# Nanobody edits against a Fido domain protein

The target is a Fido domain-containing protein from Candidatus Uhrbacteria, or possibly one domain of it: MSNLWYPNFEELNEWVEFLQKDVVGTIFLPPNLNQTWITCMLRCFQLTAIHPDGQDLFQTAARLFYKIVKNHVLVDGNKRSAVICTFYFFIENHQYLLIPPEEMYLLAIEIASSPGSEFMDVMIQNLSEVFQKNTKFSL

The starting binder is a nanobody (VHH): QVQLVESGGGLVQAGDSLRLSCAASGRTFLILELGWFRQAPGKERERVASIRISSSRTDYADSVKGRFTISRDNAKRTLYLQMNTLKPEDTAVYYCAAAAIGGGEYWGQGTQVTVSS

This is the structural model for those sequences.
């Protein structure tokens, strides 16, 4: 039985504190890692968790990634936020995502430039398959 | 690039305590999980304990539960393994390991722990 882990407010705050203290000079760090960021990401995780696929790790990760990018949940940094949240979602659910962060960012660009919602299900399915082929169990 | 350097190993008596340290440097923001592994002569390397960096959640091998404690000091970029009630069976080379964004794995050179009867 799968029992996917989803972050709460306090856990998202831990991500922000870690990223702000230890991160130097990367194009993959979202800007404005603040309380607004936490609230927006929490909402995204909560909506993803209640979806009928919300206990399928790869479908959930793909939906989360797609929705953060496509729905413009932040003023700026949606692609970078999707990348970081997806890596952390996988590790907290005992998987290492093996895709380099630059390639993840390119996937985010492709999603952002894609047609509207009529292609959403196909894109999420394709992302899920990409993620499934590129993970391994954590340490 | 992440570099890991272990310290704190040595020769101790059964029942003693020992604390291992692992200093992490380089692009440490990439780290998702840190862990201690050990390898005794003629045996496969095994996970001893691990800690998820963002959430501080830990896992332990059954053989060390209640005796070993993994912890991290984020400000010092240092991972610790407190080993209490050591047994001869704990004799091994202990390795610090990191798993990073993009699937990178980084390993230290190892530190020898020898527990005599």
């Amino acid at each position: 039985m799968s029992n996917l882990w989803y972050p709460n407010f306090e856990e998202l705050n831990e991500w922000v504190e870690f990223l702000q203290k230890d991160v130097v000079g990367t194009i993959f760090l979202p800007p404005n890692l603040n309380q607004t960021w936490i609230t927006c990401m929490l909402r995204c995780f909560q909506l993803t968790a209640i979806h009928p696929d919300g206990q399928d790790l790869f479908q959930t990760a793909a939906r989360l990634f797609y929705k953060i990018v496509k729905n413009h949940v932040l003023v700026d940094g949606n692609k970078r936020s999707a990348v970081i949240c997806t890596f952390y979602f996988f590790i907290e659910n005992h998987q290492y995502l093996l895709i380099p962060p630059e390639e993840m960012y390119l996937l985010a660009i492709e999603i952002a430039s894609s047609p509207g919602s009529e292609f959403m299900d196909v894109m999420i399915q394709n992302l899920s398959e990409v993620f499934q082929k590129n993970t391994k169990f954590s340490l | 690039q992440v570099q890991l350097v272990e310290s704190g190993g040595g020769l101790v008596q059964a029942g003693d305590s020992l604390r291992l340290s692992c200093a992490a440097s380089g692009r440490t923001f990439l780290i998702l999980e840190l862990g201690w592994f050990r390898q005794a002569p003629g045996k496969e390397r095994e996970r001893v304990a691990s800690i998820r960096i963002s959430s501080s959640r830990t896992d332990y091998a059954d053989s060390v539960k209640g005796r070993f404690t993994i912890s991290r000091d984020n400000a010092k970029r240092t991972l610790y393994l407190q080993m209490n009630t050591l047994k001869p069976e704990d004799t091994a080379v202990y390795y610090c390991a990191a798993a990073a964004i993009g699937g990178g794995e980084y390993w230290g050179q190892g530190t020898q722990v020898t527990v005599s009867s």

The site combines helical target residues, including Trp15, Phe18, Tyr88, Ile91 and Glu92, with strand residue Tyr96 and terminal Leu139. All three binding loops of the nanobody (CDR1, CDR2 and CDR3) reach it. Numbering is sequential along each chain and follows no antibody scheme. Every structure and every verdict on binding is computed rather than measured.

## The CDR1 face

The first variant, Glu33Gln, changes a binder residue that lies against target Ile91 and Leu139 and hydrogen-bonds to Tyr96 and the Leu139 backbone. It ranks far better and becomes the running best. Gln33 keeps these contacts except the bond to target Tyr96, which now bonds to the binder's Ala100 backbone. Removing a negative charge beside hydrophobic residues and the target's chain end probably helps.

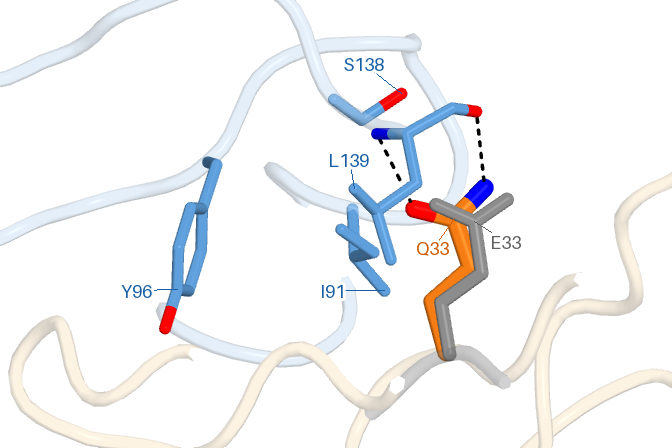
Glu33Gln, with the old side chain gray, the new one orange, and target Ile91, Tyr96 and Leu139 blue. Dashes in these pictures mark polar contacts in a single prediction; the text goes by what most predictions agree on, which may be fewer bonds.

Ile31Arg replaces a residue that only grazes target Phe18. By the model, the variant is far less likely to bind. It cannot be placed reliably on the target, so contacts offer no explanation.

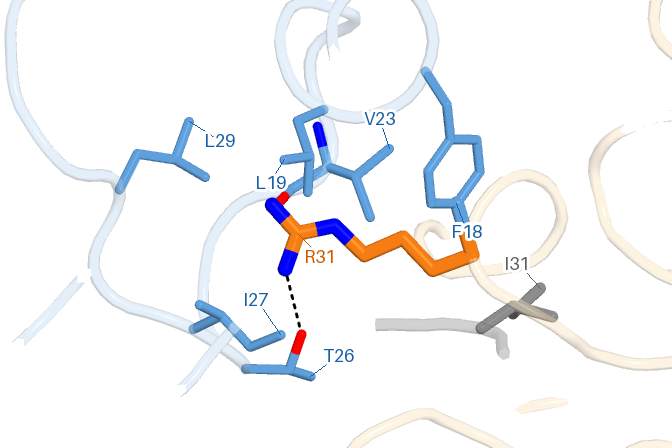
Ile31Arg near target Phe18, Leu19 and Val23.

## CDR3 at the strand and CDR2 at the helices

In Ala99Lys+Gly102Ala, the original alanine rests on target Tyr96 and Leu139, while the glycine skims target Phe87 and residues 97–101. This pair ranks far worse. Lys99 keeps target Tyr96 and bonds to Ser138, but binder positions 33, 37 and 99 all lose their packing against target Leu139. The long lysine may crowd that corner, though neither edit is isolated.

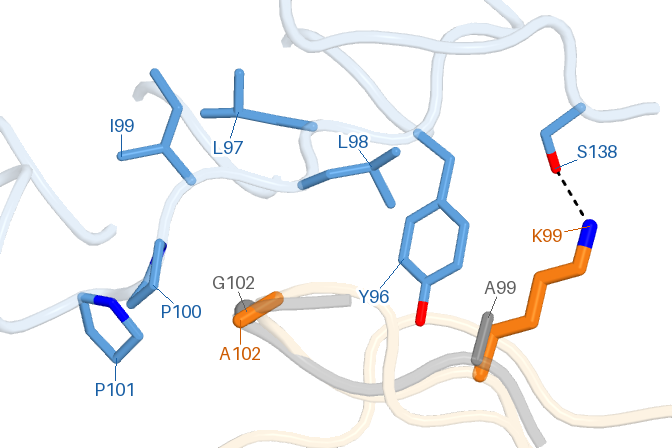
Ala99Lys+Gly102Ala with target Tyr96, Pro101 and Ser138.

Ser55Asn+Ala97Ile alters a serine hydrogen-bonded to target Glu92 and an alanine at the margin of target Leu139. The result ranks far worse. No dependable complex emerges, and either larger side chain could be responsible.

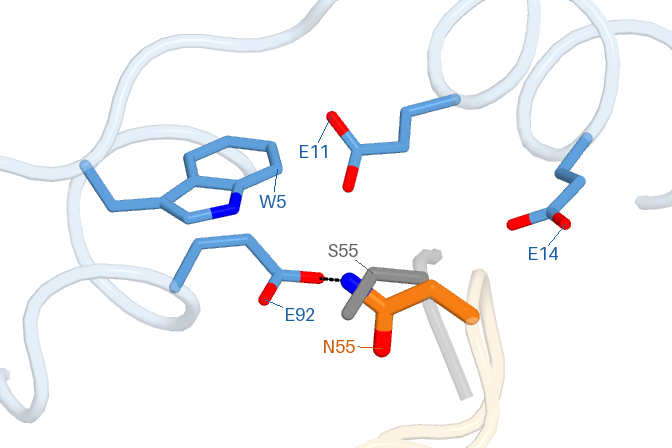
Ser55Asn beside target Trp5, Glu11, Glu14 and Glu92.

Ile53Leu+Gly104Asp changes an isoleucine touching target Phe18 and a glycine whose backbone bonds to target Tyr96. The variant ranks better, and both edits are carried forward. Both contacts persist, which leaves the gain unexplained.

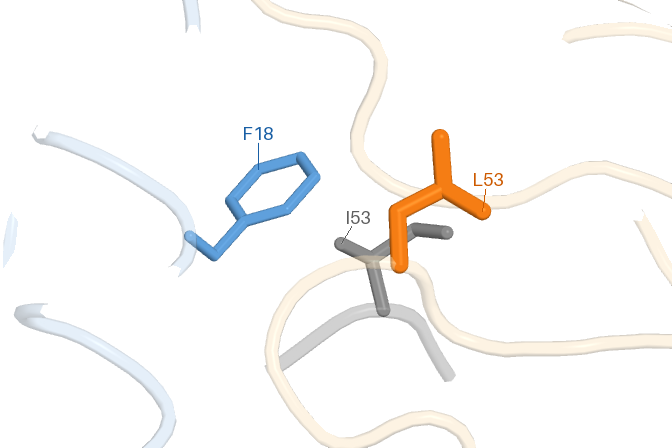
Ile53Leu beside target Phe18.

Gly102Tyr+Gly103Asn replaces the glycine skimming target residues 97–101 and its neighbor, whose backbone bonds to target Tyr96. The model finds binding far less likely and settles on no trustworthy arrangement. This turn may need glycine's small size or flexibility.

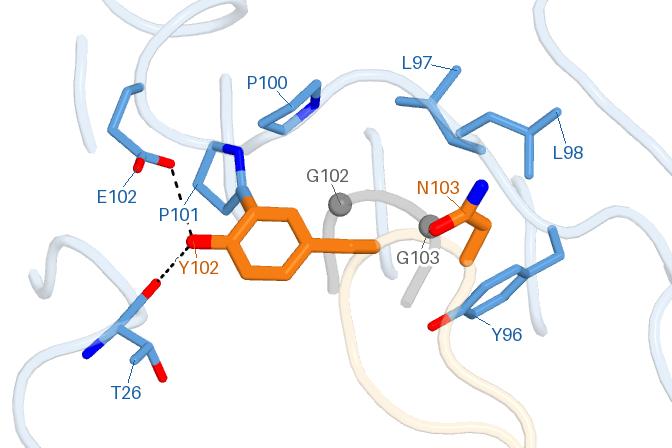
Gly102Tyr+Gly103Asn near target Tyr96, Leu98 and Pro101.

Ser54Pro removes a serine that contacts target Tyr88 and hydrogen-bonds to Glu92. It ranks better and joins the running best. Proline gives up that bond but nestles among target Trp15, Phe18 and Tyr88, whose aromatic faces plausibly suit a compact nonpolar ring. Elsewhere, binder Arg47 takes over from Ser50 in bonding to the target's Leu139 backbone.

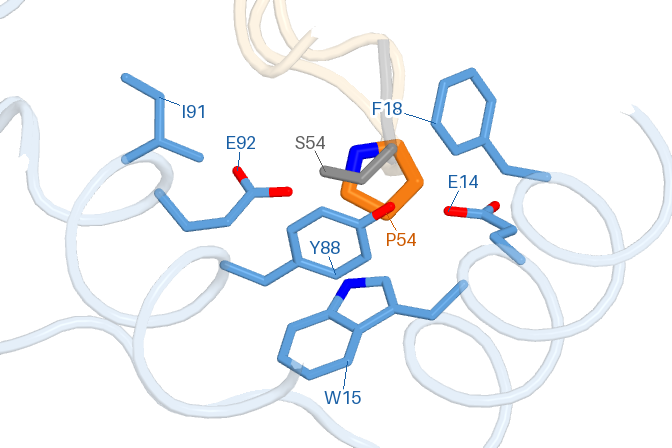
Ser54Pro among target Trp15, Phe18, Tyr88 and Glu92.

## Around target Tyr96 and Leu139

Gln33Glu+Ala99Val changes two residues touching target Leu139, with the glutamine also meeting target Ile91 and the alanine target Tyr96. The combination ranks worse. Glu33 bonds to target Tyr96, but both edited positions lose Leu139, and the binder backbone at 100 and 103 loses its bonds to that tyrosine. The new bond apparently fails to compensate.

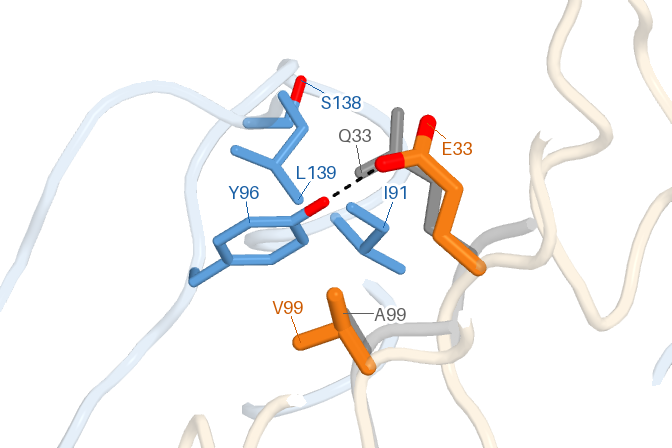
Gln33Glu+Ala99Val with target Ile91, Tyr96 and Leu139.

Gln33Glu+Ser55Gly pairs the same reversion beside target Leu139 with removal of the hydroxyl bonded to target Glu92. This variant is far less likely to bind, by the model. Glu33 again trades target Leu139 for Tyr96, and Gly55 merely brushes target Glu14. Disturbing separate anchors may account for the large drop.

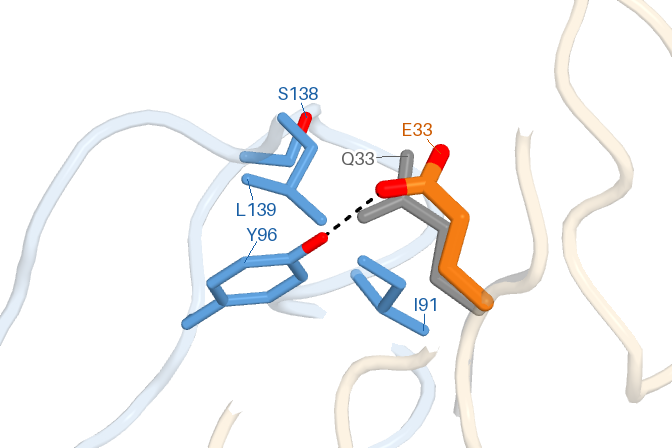
Gln33Glu with target Ile91, Tyr96 and Leu139.

Gln33Met+Pro54Ser replaces the amide bonded to the target's Leu139 backbone and the ring seated in its aromatic cluster. It ranks far worse, and its placement is uncertain. Methionine cannot reproduce the amide's bond and serine undoes an earlier gain, so both may contribute.

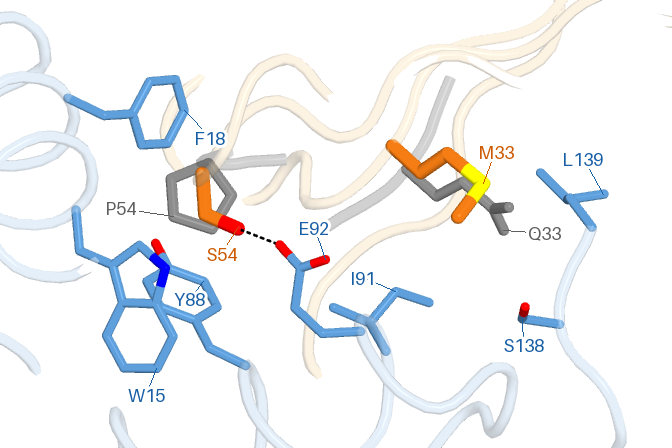
Gln33Met+Pro54Ser with target Trp15, Phe18, Tyr88 and Leu139.

In Thr28Met+Gly103Phe, the threonine lightly touches target Asp22 and Val24, and the glycine backbone bonds to target Tyr96. The pair ranks worse. Met28 finds no lasting partner. Phe103 keeps its backbone bond, but binder Leu32 and Asp104 lose contacts with target Tyr96, perhaps because the added bulk shifts CDR3.

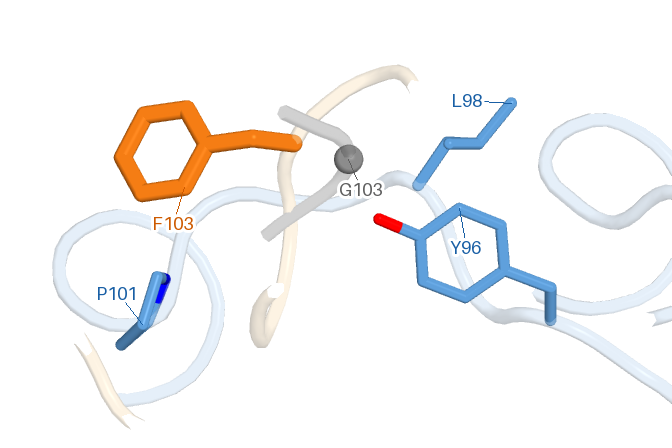
Gly103Phe near target Tyr96, Leu98 and Pro101.

Ala99Val alone enlarges the side chain lying against target Tyr96 and Leu139. By the model, binding is less likely. Val99 retains only the tyrosine, and binder Gln33 switches its hydrogen bond from target Leu139 to Tyr96. Even modest branching appears to disturb this corner.

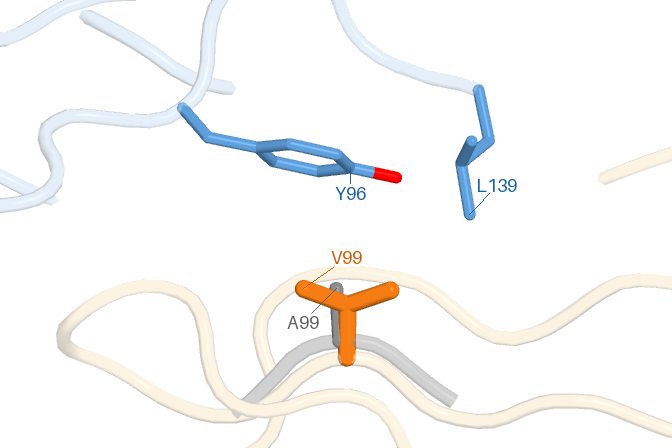
Ala99Val beside target Tyr96 and Leu139.

## The helical face and its borders

Arg52Ile+Ile101Met changes an arginine that touches target Ile91 and His94 and holds Glu92 by a salt bridge and a backbone bond, along with an isoleucine resting on target Phe87 and Pro101. The variant ranks better and becomes the running best. Ile52 lies against target Ile91 and Glu92, while Met101 keeps its predecessor's partners. Nonpolar packing seems an adequate substitute for the salt bridge, although either edit could supply the gain.

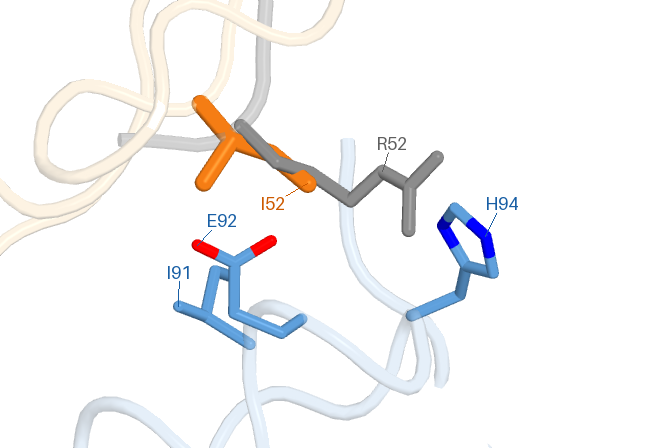
Arg52Ile beside target Ile91, Glu92 and His94.

Leu30Thr+Pro54Arg alters a leucine without a consistent partner and the proline among target Trp15, Phe18 and Tyr88. It ranks worse. Thr30 remains unengaged, while Arg54 keeps the aromatic contacts and adds a bond to target Tyr88. The contacts do not explain the decline, but lost rigidity or a partly buried charge might.

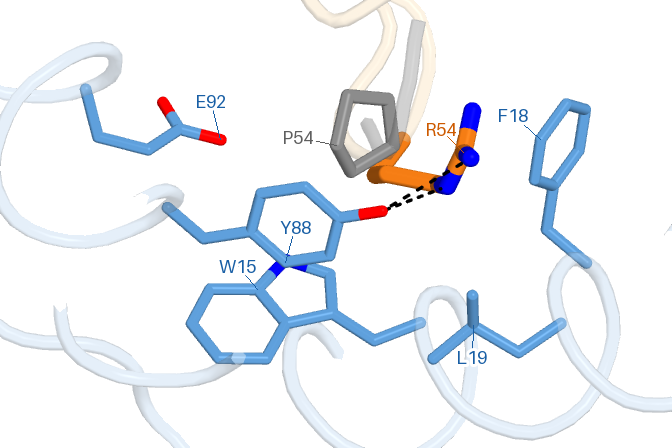
Pro54Arg among target Trp15, Phe18 and Tyr88.

Leu32Ile reshapes a side chain touching target Phe87, Tyr88, Ile91 and Tyr96. The variant ranks about the same, and leucine stays. Ile32 keeps all but target Phe87, suggesting that this patch accepts either hydrophobic shape.

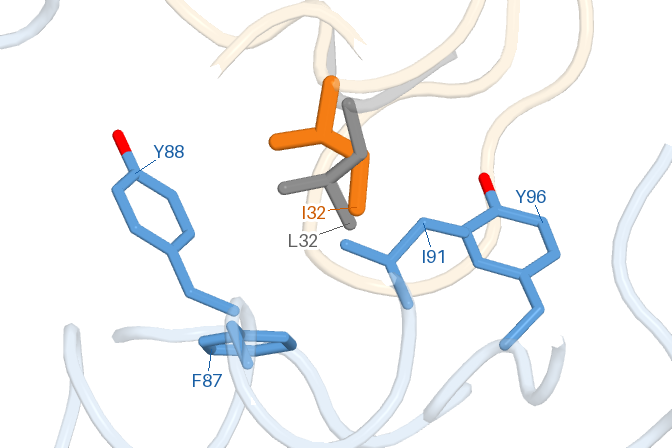
Leu32Ile with target Phe87, Tyr88, Ile91 and Tyr96.

Arg57Pro removes an arginine that leans on target Trp5 and forms a salt bridge with Glu92. Binding becomes far less likely, by the model. Pro57 scarcely reaches target Glu92 and loses Trp5. With binder Arg52 already gone, this charge pair may be especially valuable, and proline could also strain the backbone.

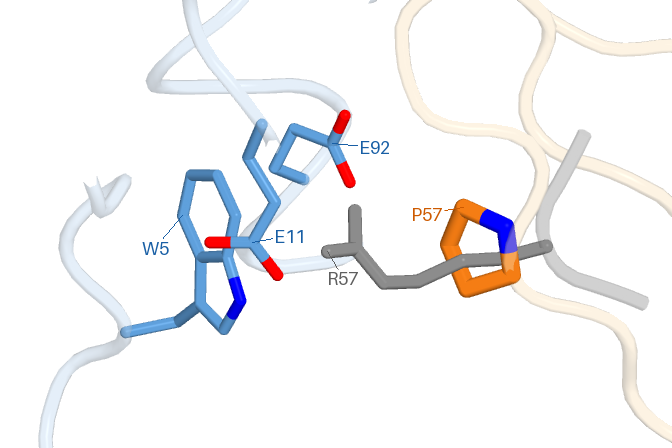
Arg57Pro near target Trp5, Glu11 and Glu92.

Pro54Val+Ser55Tyr changes the proline in the target's aromatic cluster and the serine bonded to target Glu92. Together they rank far worse. Val54 keeps the aromatic contacts, and Tyr55 spreads over target Trp5, Glu11, Glu14, Trp15 and Glu92 without the hydrogen bond. Broader contact apparently cannot offset losing that bond, the proline ring, or both.

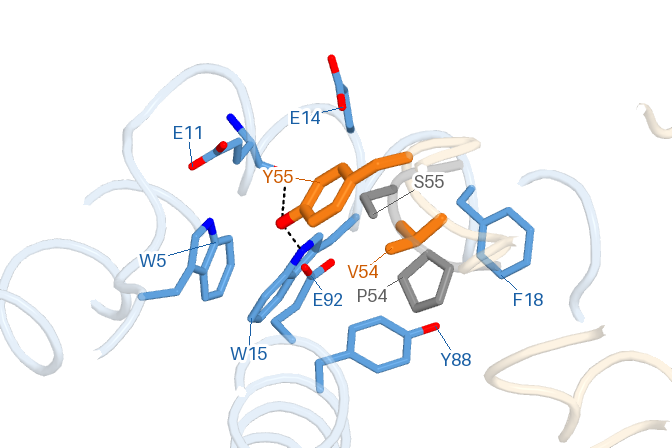
Pro54Val+Ser55Tyr with target Trp5, Trp15, Phe18, Tyr88 and Glu92.

Ala99Tyr+Glu105Tyr replaces the alanine against target Tyr96 and Leu139 and a glutamate that touches target Tyr96 and pairs with Lys136. This variant ranks worse. Tyr105 reaches target Leu139, but the salt bridge disappears, and binder positions 33 and 99 both lose that leucine. Crowding and the missing charge pair are each plausible causes.

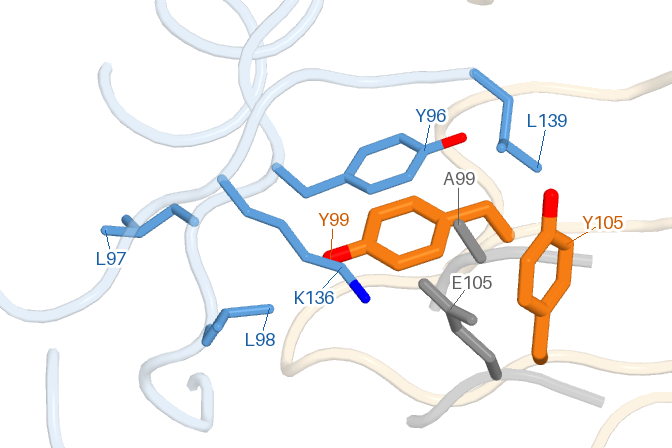
Ala99Tyr+Glu105Tyr near target Tyr96, Lys136 and Leu139.

## The whole interface

The overall best design carries Glu33Gln+Arg52Ile+Ile53Leu+Ser54Pro+Ile101Met+Gly104Asp. It ranks far better than the start, and its interface is predicted with confidence.

Its sequence is: QVQLVESGGGLVQAGDSLRLSCAASGRTFLILQLGWFRQAPGKERERVASIILPSSRTDYADSVKGRFTISRDNAKRTLYLQMNTLKPEDTAVYYCAAAAMGGDEYWGQGTQVTVSS

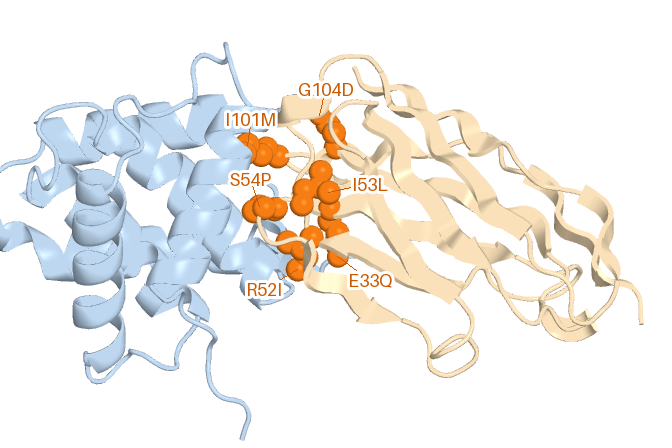
The final complex, with the target pale blue, the binder pale orange, and side chains that differ from the start as orange spheres.

Around target Tyr96 and Leu139, the predictions favor a binder with a neutral amide at 33 and a small alanine at 99, supported by framework Phe37 and Arg47. The favored CDR3 bonds to target Tyr96 through its backbone, keeps glycines at 102 and 103, and pairs Glu105 with target Lys136, though these three positions are tested only in paired edits.

On the helical face, they favor leucine or isoleucine at binder position 32, proline at 54, and Ser55 and Arg57 as polar partners for target Glu92. Hydrophobic side chains at binder positions 52, 53 and 101 are compatible with this arrangement, but their separate contributions are unresolved.

The predictions argue against arginine at binder position 31, negative charge at 33, proline at 57 and extra bulk at 99. Variants that loosen the hold on target Leu139 repeatedly rank worse, even when they gain contacts elsewhere.